The starting design was a 120-residue nanobody (VHH) modelled against Hcp, the bacterial type VI secretion system tube protein, whose rings stack into the tube of that secretion machine. Structures and outcomes alike were computed, by predicting each complex and judging its interface; nothing here was measured, and whether any of these designs really binds is unknown.

Target sequence: MAVDMFLDIEGEIKGESQDDKHKDEIDVLAWSWGMSQSGSFHVGGGGGAGKANFQDISVTKWIDAASPILMLYCANGDHFNKATLTVRKAGKKPLEYMIVEMKKVLVTSVSTGGSGGEDRLTENISLNFAEVEVKYKEQKADGSGGPVKGFKWNIPVNKGSSS

Starting design: QVQLQESGGGLVQPGGSLRLSCAASGLTIINKLMSWYRQAPGKERELVATTNSSGISIQYADSVKGRFTISRDNAKNTVSLQMNSLKPEDTAVYYCNLFYRGYSGFEDYWGQGTQVTVSS

Predicted structure:
Amino acid sequence: MAVDMFLDIEGEIKGESQDDKHKDEIDVLAWSWGMSQSGSFHVGGGGGAGKANFQDISVTKWIDAASPILMLYCANGDHFNKATLTVRKAGKKPLEYMIVEMKKVLVTSVSTGGSGGEDRLTENISLNFAEVEVKYKEQKADGSGGPVKGFKWNIPVNKGSSS
Amino acid sequence: QVQLQESGGGLVQPGGSLRLSCAASGLTIINKLMSWYRQAPGKERELVATTNSSGISIQYADSVKGRFTISRDNAKNTVSLQMNSLKPEDTAVYYCNLFYRGYSGFEDYWGQGTQVTVSS
């Protein structure tokens, strides 16, 4: 089952999506993200913890109208306030089951390229952020949406919550 | 030494207007997120408005949309908040904030705050 994926940069950096609910957003082809914890089970049982290490989010997208503006942000180091990655189950009953919201965002890389044989070219961008929220909507057996589970973290202040 | 100096607070009647200003010294505001936060007695500090260096990325709290306008002057190293149609619930200490991702981590600077009181 395929997914539709969109990156919205609060309307100020427009892509070329024609989706009815995500018009002018950036069509996303792939993304990856990770985090790790430096804590160790060998240092005791009392619950001391290291700090989480948050990777930049990596996004593969078509080269589109957003590309030159993203290049400018990467080149000059300016920030934008909010970016939202939406993952939607495609098909007859679409479900936006995963949303990653980022705040205080810096474009840390843009890798653009192509070859003469390709019909449509792609690029990769990396986004650093100070705050993140992940929302996941449970998928029921009939394909409908269930309860929303969430994770929220503020990296500079090392605090967050779940829901 | 980075310093943020707020000014323009005061007492105003409901429906009135105030313009807050924040002057930064010791660091350019170019390529920095500039924000206004507020904190009412007994409440958490909350974001009011934020703008990036180019002025393209601007955010407002829902409670102030259409009434407040954030602006910045990169040449004068200042950020301002025009507050119109003020309500008693806008009463708070307003703080200027400068934020950016530096080479070795996040940098976050705050002013001392300026009091805004909306009362008849």

Residues are numbered sequentially along each chain, not by an antibody scheme. In the predicted pose, CDR1 and CDR2 gripped the target loop from Gly77 to Asn81. Binder Asn31 and Asn52 supplied polar contacts there, Ser53 and Ser54 offered backbone hydrogen bonds to target Asp78, and Ser57 bonded with target Asn81. Ile56 packed against target Glu12. CDR3 covered a greasier patch: binder Phe99 lay on target Lys104 and Ala130, and Phe106 on target Phe129, Ala130, Ile155 and Pro156. Each round below changed the parent, meaning the best design so far.

### Round 1: Y100F

Tyr100, in CDR3, made only a light contact with target His79. The substitution removed its hydroxyl and kept the ring. It is predicted to be harmless, with no real change in either direction, and the parent stayed as it was. Phe100 touched His79 just as lightly, so the hydroxyl probably contributed little.

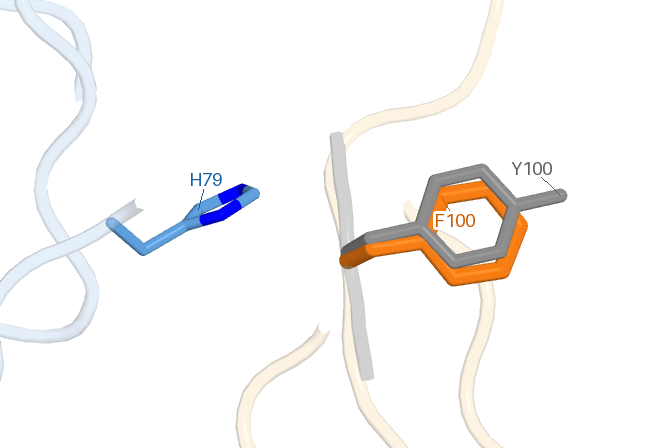
Y100F beside target His79, with the old side chain in gray, the new one in orange and the target in blue. Dashes in these pictures mark polar contacts in a single prediction; the text counts only contacts that most of the models share.

### Round 2: F99V + R101L + F106I

All three positions are in CDR3. Phe99 packed on target Lys104 and Ala130; Arg101 packed on target Leu106 and gave a backbone hydrogen bond to His79; Phe106 covered target Phe129, Ala130, Ile155 and Pro156. The trio is predicted to be very harmful, and the parent was kept. The model no longer settled on a reliable placement, so no new contacts can be read. Loss of aromatic surface may have contributed, but the three effects cannot be separated.

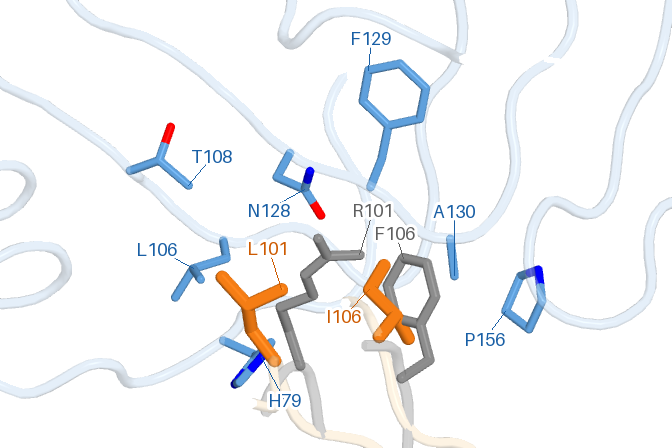
F106I and R101L near target His79, Leu106, Thr108, Asn128, Phe129, Ala130 and Pro156.

### Round 3: S57T + I58S + F99V

In CDR2, Ser57 packed on target Phe80 and formed several hydrogen bonds with Asn81, while neighbouring Ile58 only grazed Asn81. Phe99 held its place on target Lys104 and Ala130. Together the substitutions underperformed the parent in silico by a wide margin and were dropped. The binding pose became uncertain, and nothing in this round shows which change was responsible.

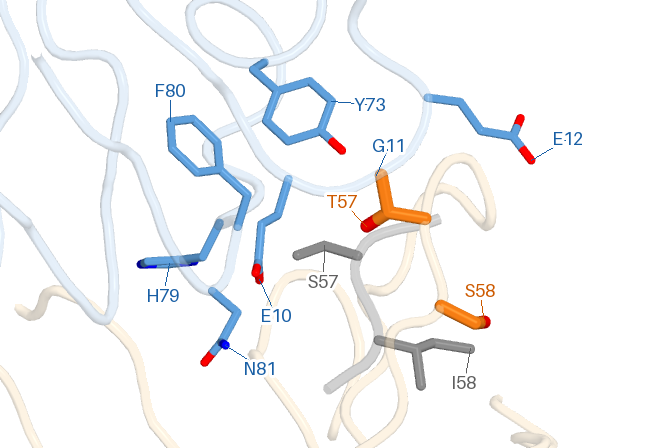
S57T and I58S near target Glu10, Gly11, Glu12, Tyr73, His79, Phe80 and Asn81.

### Round 4: L33I

Leu33, in CDR1, packed on target His79 and Lys104. Isoleucine is equally greasy but branches closer to the backbone. Predicted affinity fell, and the parent went forward unchanged. Ile33 still packed on both residues; elsewhere, binder Ser54 gained a hydrogen bond to target Asp78 while Asn31 lost its packing there. The altered branching may have shifted the local fit, though the contacts themselves do not settle the matter.

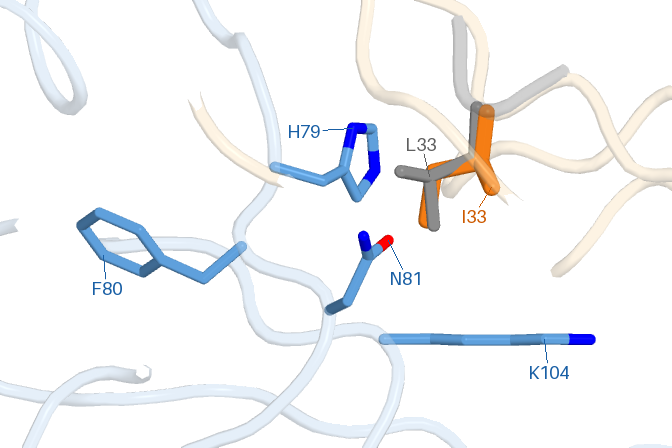
L33I near target His79, Phe80, Asn81 and Lys104.

### Round 5: N31T + S57N + F99Y

Asn31 used its side chain to hydrogen-bond the backbone of target Asn76, packed on Gly77 and Asp78, and gave a backbone hydrogen bond to His79. Ser57 bonded with target Asn81 and packed on Phe80; Phe99 lay on Lys104 and Ala130. The combination is predicted to impair binding, so none of it was retained. Thr31 kept only the backbone bond to His79. Asn57 preserved the earlier contacts and added a bond to the backbone of Glu10, and Tyr99 also reached His79. The thinner contacts at position 31 are a plausible cause, not a proven one.

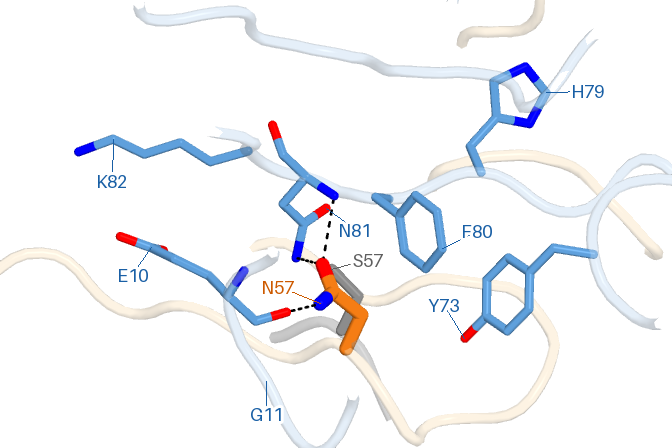
S57N near target Glu10, Gly11, Tyr73, His79, Phe80, Asn81 and Lys82.

### Round 6: F99Y

Here the Phe99 substitution was tested alone, on the same packing against target Lys104 and Ala130. It proved neutral in silico, and the parent remained in place. Tyr99 kept both contacts, and binder Arg101 now also packed on target Asn128. Retention of the aromatic ring probably explains the tolerance. The result also suggests that the loss in round 5 came from position 31, position 57 or both.

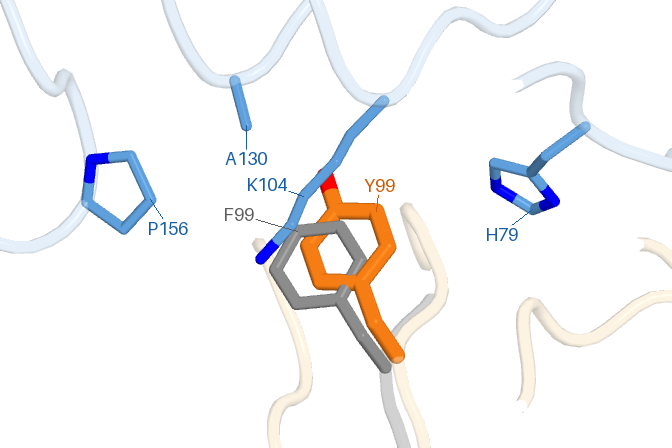
F99Y near target His79, Lys104, Ala130 and Pro156.

### Round 7: N52S + S57R + R101K

Asn52, in CDR2, hydrogen-bonded target Tyr73, Asp78 and the backbone of His79. Ser57 served target Phe80 and Asn81, and Arg101 met His79 and Leu106. A large predicted loss followed, and the parent was left untouched. With no dependable pose, the replacement contacts are unknown. Serine is shorter than asparagine and arginine far bulkier than serine, so either could have disturbed CDR2, but the blame cannot be divided.

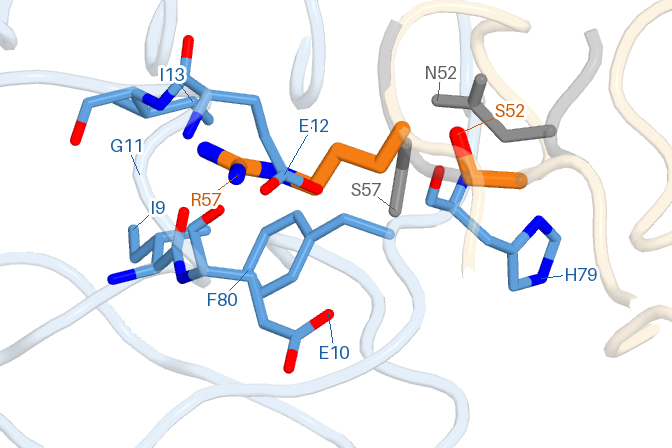
S57R and N52S, laid onto the parent's pose, near target Ile9, Glu10, Gly11, Glu12, Ile13, His79 and Phe80.

### Round 8: S57T

This round isolated the threonine at position 57, where Ser57 packed on target Phe80 and hydrogen-bonded Asn81. The variant underperformed the parent in silico and was not adopted. Thr57 still packed on Phe80 but lost every hydrogen bond to Asn81, while binder Ser54 gained one to Asp78. Threonine's extra methyl group may have been enough to upset the close polar fit.

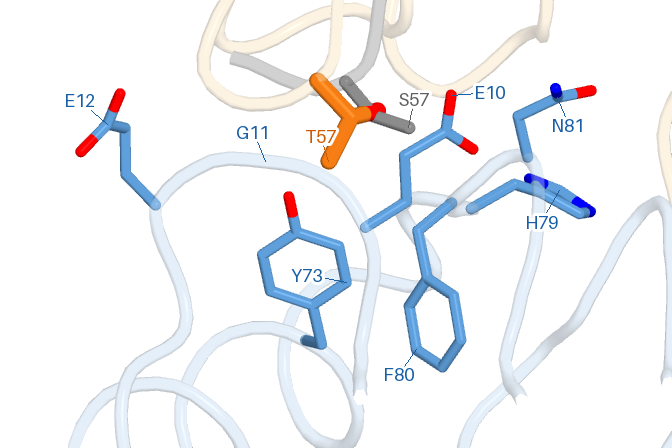
S57T near target Glu10, Gly11, Glu12, Tyr73, His79, Phe80 and Asn81.

### Round 9: N31D + I58F + Y100V

Asn31 held the target's Asn76 to His79 stretch, while Ile58 and Tyr100 lightly touched Asn81 and His79 respectively. This set is predicted to be severely harmful, and the parent stood. The complex lost its well-defined pose. One possible contributor is the negative charge of Asp31 close to target Asp78, although the other two substitutions may share the blame.

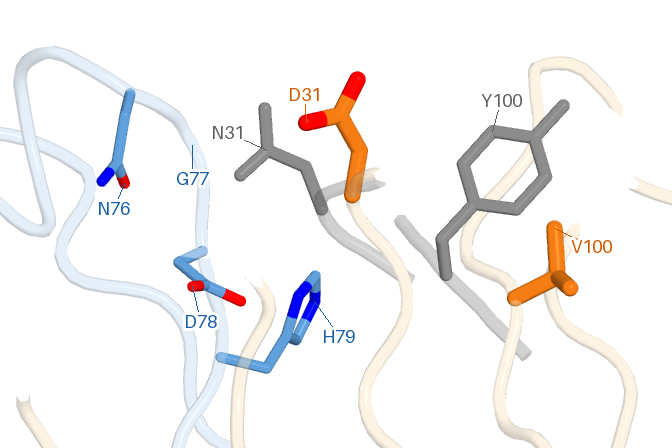
N31D and Y100V near target Asn76, Gly77, Asp78 and His79.

### Round 10: N31S + F99Y + F106Y

Asn31 again contributed its bonds to target Asn76 and His79 and its packing on Gly77 and Asp78. Phe99 lay on Lys104 and Ala130, and Phe106 on Phe129, Ala130, Ile155 and Pro156. The trio is predicted to improve binding, and all three substitutions entered the new parent. Ser31 kept both hydrogen bonds without the packing. Tyr99 added contact with His79, and Tyr106 hydrogen-bonded Asn128 and the backbone of Phe129 while still packing on Ala130, Ile155 and Pro156. Since F99Y alone was neutral, the gain probably involved N31S, F106Y or the combination; Tyr106's added polar contacts are one likely source.

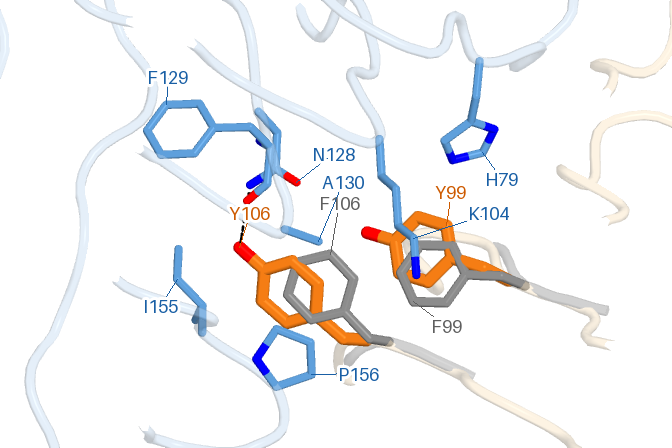
F106Y and F99Y near target His79, Lys104, Asn128, Phe129, Ala130, Ile155 and Pro156.

### Round 11: S57P + Y100F + R101K

In the new parent, Ser57 hydrogen-bonded target Glu10 and Asn81, Tyr100 brushed His79, and Arg101 bonded to His79 through its backbone while packing on Leu106 and Asn128. Predicted affinity fell sharply, and the parent was unchanged. No trustworthy pose emerged. Proline has no backbone NH to donate and is rigid, which may have disrupted CDR2, but R101K could also have mattered.

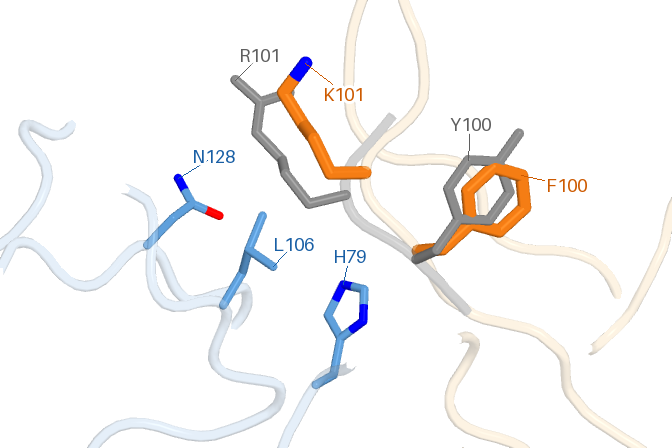
R101K and Y100F, laid onto the parent's pose, near target His79, Leu106 and Asn128.

### Round 12: N52Y

Asn52 hydrogen-bonded target Tyr73, Asp78 and the backbone of His79. Tyrosine is much larger and aromatic. The single substitution is predicted to be highly harmful, and Asn52 stayed in the parent. The model lost confidence in how the two proteins met. Tyrosine's bulk was probably too great for a site where the compact amide had made several polar contacts.

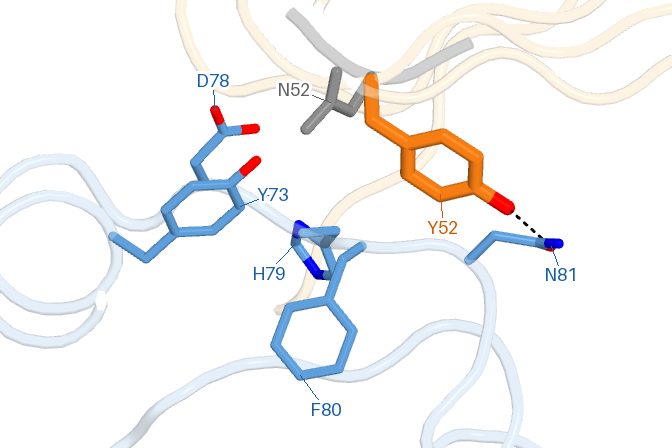
N52Y near target Tyr73, Asp78, His79, Phe80 and Asn81.

### Round 13: S31G + I56G + Y106L

Ser31 hydrogen-bonded the backbone of target Asn76 and, through its own backbone, His79. Ile56 lightly touched Glu12 and Tyr73. Tyr106 bonded with Asn128 and Phe129 and packed on Ala130, Ile155 and Pro156. The three together brought a large predicted loss, leaving the parent as before. The placement became unreliable. Glycine at 31 and leucine at 106 both lack the polar side-chain groups used there, a possible reason that this round cannot confirm.

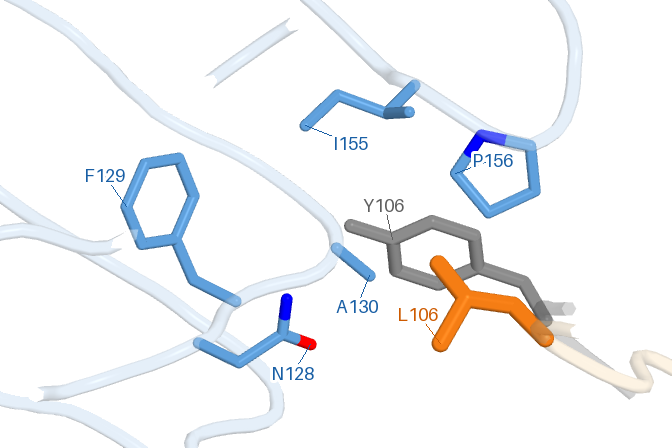
Y106L near target Asn128, Phe129, Ala130, Ile155 and Pro156.

### Round 14: I56G

Ile56 made its slight contact with target Glu12 and Tyr73; glycine has no side chain at all. Alone, the substitution outperformed the parent in silico and was carried forward. Gly56 formed a backbone-to-backbone hydrogen bond with Glu12. Binder Thr50 lost its bond to Asn81, and Ser57 lost its bond to Glu10 and its backbone bond to Asn81. Less bulk may have allowed the closer backbone contact. This also shifts suspicion for round 13 towards S31G and Y106L.

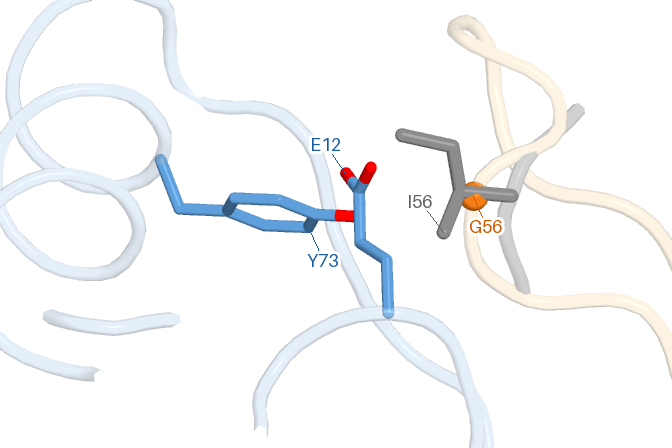
I56G near target Glu12 and Tyr73.

### Round 15: Q59H

Gln59, at the end of CDR2, hydrogen-bonded and packed on target Asn81. Its replacement by histidine brought a predicted gain, and His59 joined the parent. It hydrogen-bonded Glu10 and packed on both Glu10 and Asn81. Binder Leu33 also began packing on Phe80, while Tyr106 lost its packing on Asn128. Histidine can carry a positive charge, which would suit the acidic Glu10.

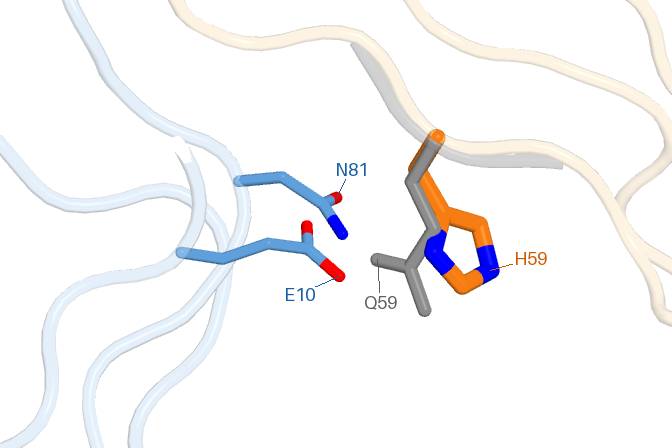
Q59H near target Glu10 and Asn81.

### Round 16: N52A + G56R + H59Y

Asn52 held target Tyr73, Asp78 and His79; Gly56 shared its backbone bond with Glu12; His59 engaged Glu10 and Asn81. This combination is predicted to be very damaging, and the parent was retained. Ala52 and Tyr59 only skimmed their former partners, and Arg56 found no stable one. Alanine cannot replace asparagine's side-chain hydrogen bonds, a likely part of the loss, though not separable from the rest.

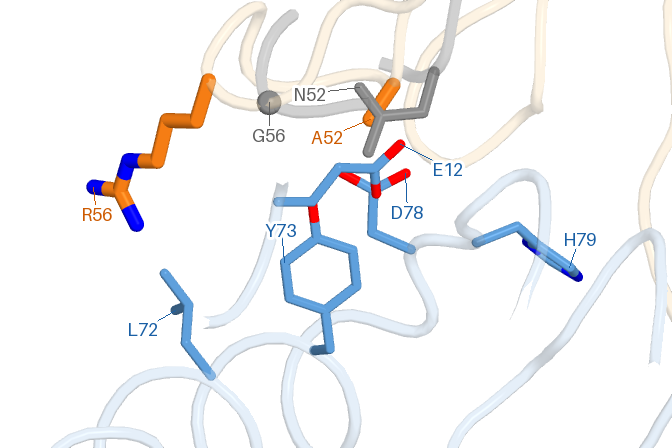
N52A and G56R near target Glu12, Leu72, Tyr73, Asp78 and His79.

### Round 17: S31A

Ser31 still hydrogen-bonded the backbone of target Asn76 and gave a backbone bond to His79. Alanine is similar in size but has no hydroxyl. Predicted affinity dropped steeply, and Ser31 was kept. Ala31 had no lasting contact with the target. Arg101 lost its contacts with His79 and Leu106, and Leu33 its packing on Phe80, despite new contacts from binder Lys32, Ser53 and Ser57. The missing hydroxyl probably cost the Asn76 bond; the wider shift is harder to explain.

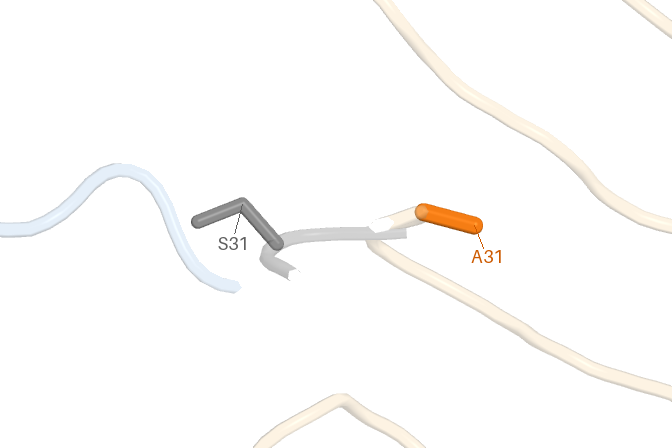
S31A, with the old binder laid onto the new pose and no target residue close enough to be drawn.

### Round 18: S57K

Ser57 packed on target Phe80 and hydrogen-bonded the backbone of Asn81. Lysine is longer and positively charged. The substitution is predicted to impair binding, and the parent kept its serine. Lys57 packed on Gly11 instead. Binder Asn52 lost its bond to Asp78 and Gly56 its bond to Glu12, although Arg101 gained one to Asn128. The long side chain probably suited this tight site poorly.

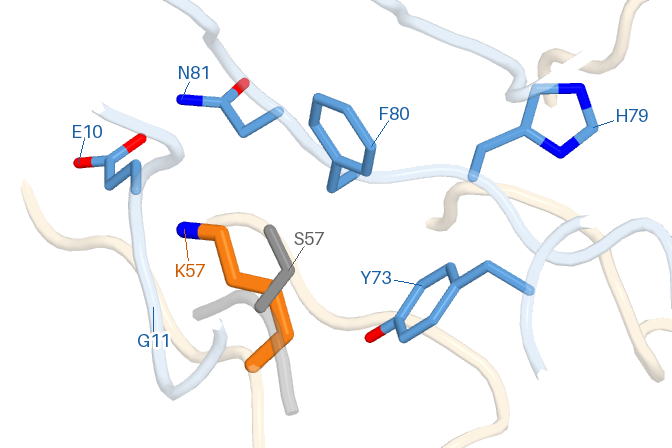
S57K near target Glu10, Gly11, Tyr73, His79, Phe80 and Asn81.

### The final design

The parent from round 15 finished as the best design, carrying N31S + I56G + Q59H + F99Y + F106Y. Its predicted advantage over the start is large, and its modelled pose is confident.

Final design: QVQLQESGGGLVQPGGSLRLSCAASGLTIISKLMSWYRQAPGKERELVATTNSSGGSIHYADSVKGRFTISRDNAKNTVSLQMNSLKPEDTAVYYCNLYYRGYSGYEDYWGQGTQVTVSS

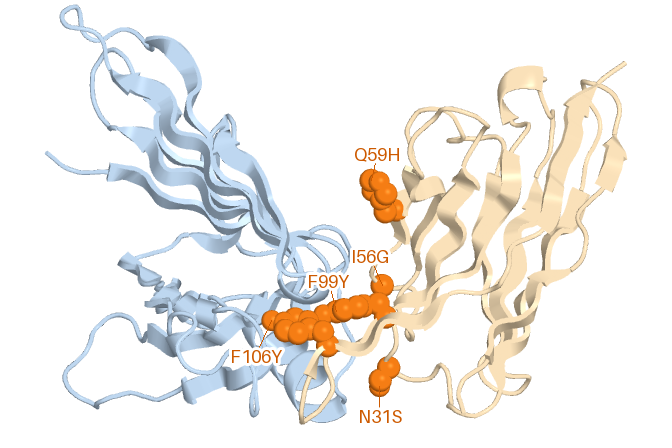
The whole final complex, with the target in pale blue, the binder in pale orange and the side chains that differ from the start as orange spheres.

### What this target wants from a binder

The predictions favor compact, polar CDR1 and CDR2 residues around the target's 76 to 81 loop. At position 31, serine did well as part of a combination, and alanine alone was very harmful; threonine, aspartate and glycine appeared only in losing combinations. Asn52 seems hard to replace: tyrosine alone failed badly, and serine and alanine fell in mixed rounds. Ser57 is best left alone, since threonine and lysine each lost by themselves, and asparagine, arginine and proline fared no better in company.

Near the target's acidic Glu10 and Glu12, the predictions favor glycine at 56 and histidine at 59. Arginine at 56 and tyrosine at 59 were tried only together with N52A, so their individual costs remain unknown. Leu33 is preferred over isoleucine.

In CDR3, the target's Lys104, Ala130, Ile155 and Pro156 appear to want aromatic cover. Either phenylalanine or tyrosine serves at 99, and tyrosine at 106 can add hydrogen bonds to Asn128 and Phe129. Smaller aliphatic residues at these positions appeared only in failed combinations, which is a warning but not proof. The same caution applies to replacing Arg101, while Tyr100 tolerates the loss of its hydroxyl. Above all, the predictions advise against bulk at 52 and 57 and against losing the polar side chain at 31.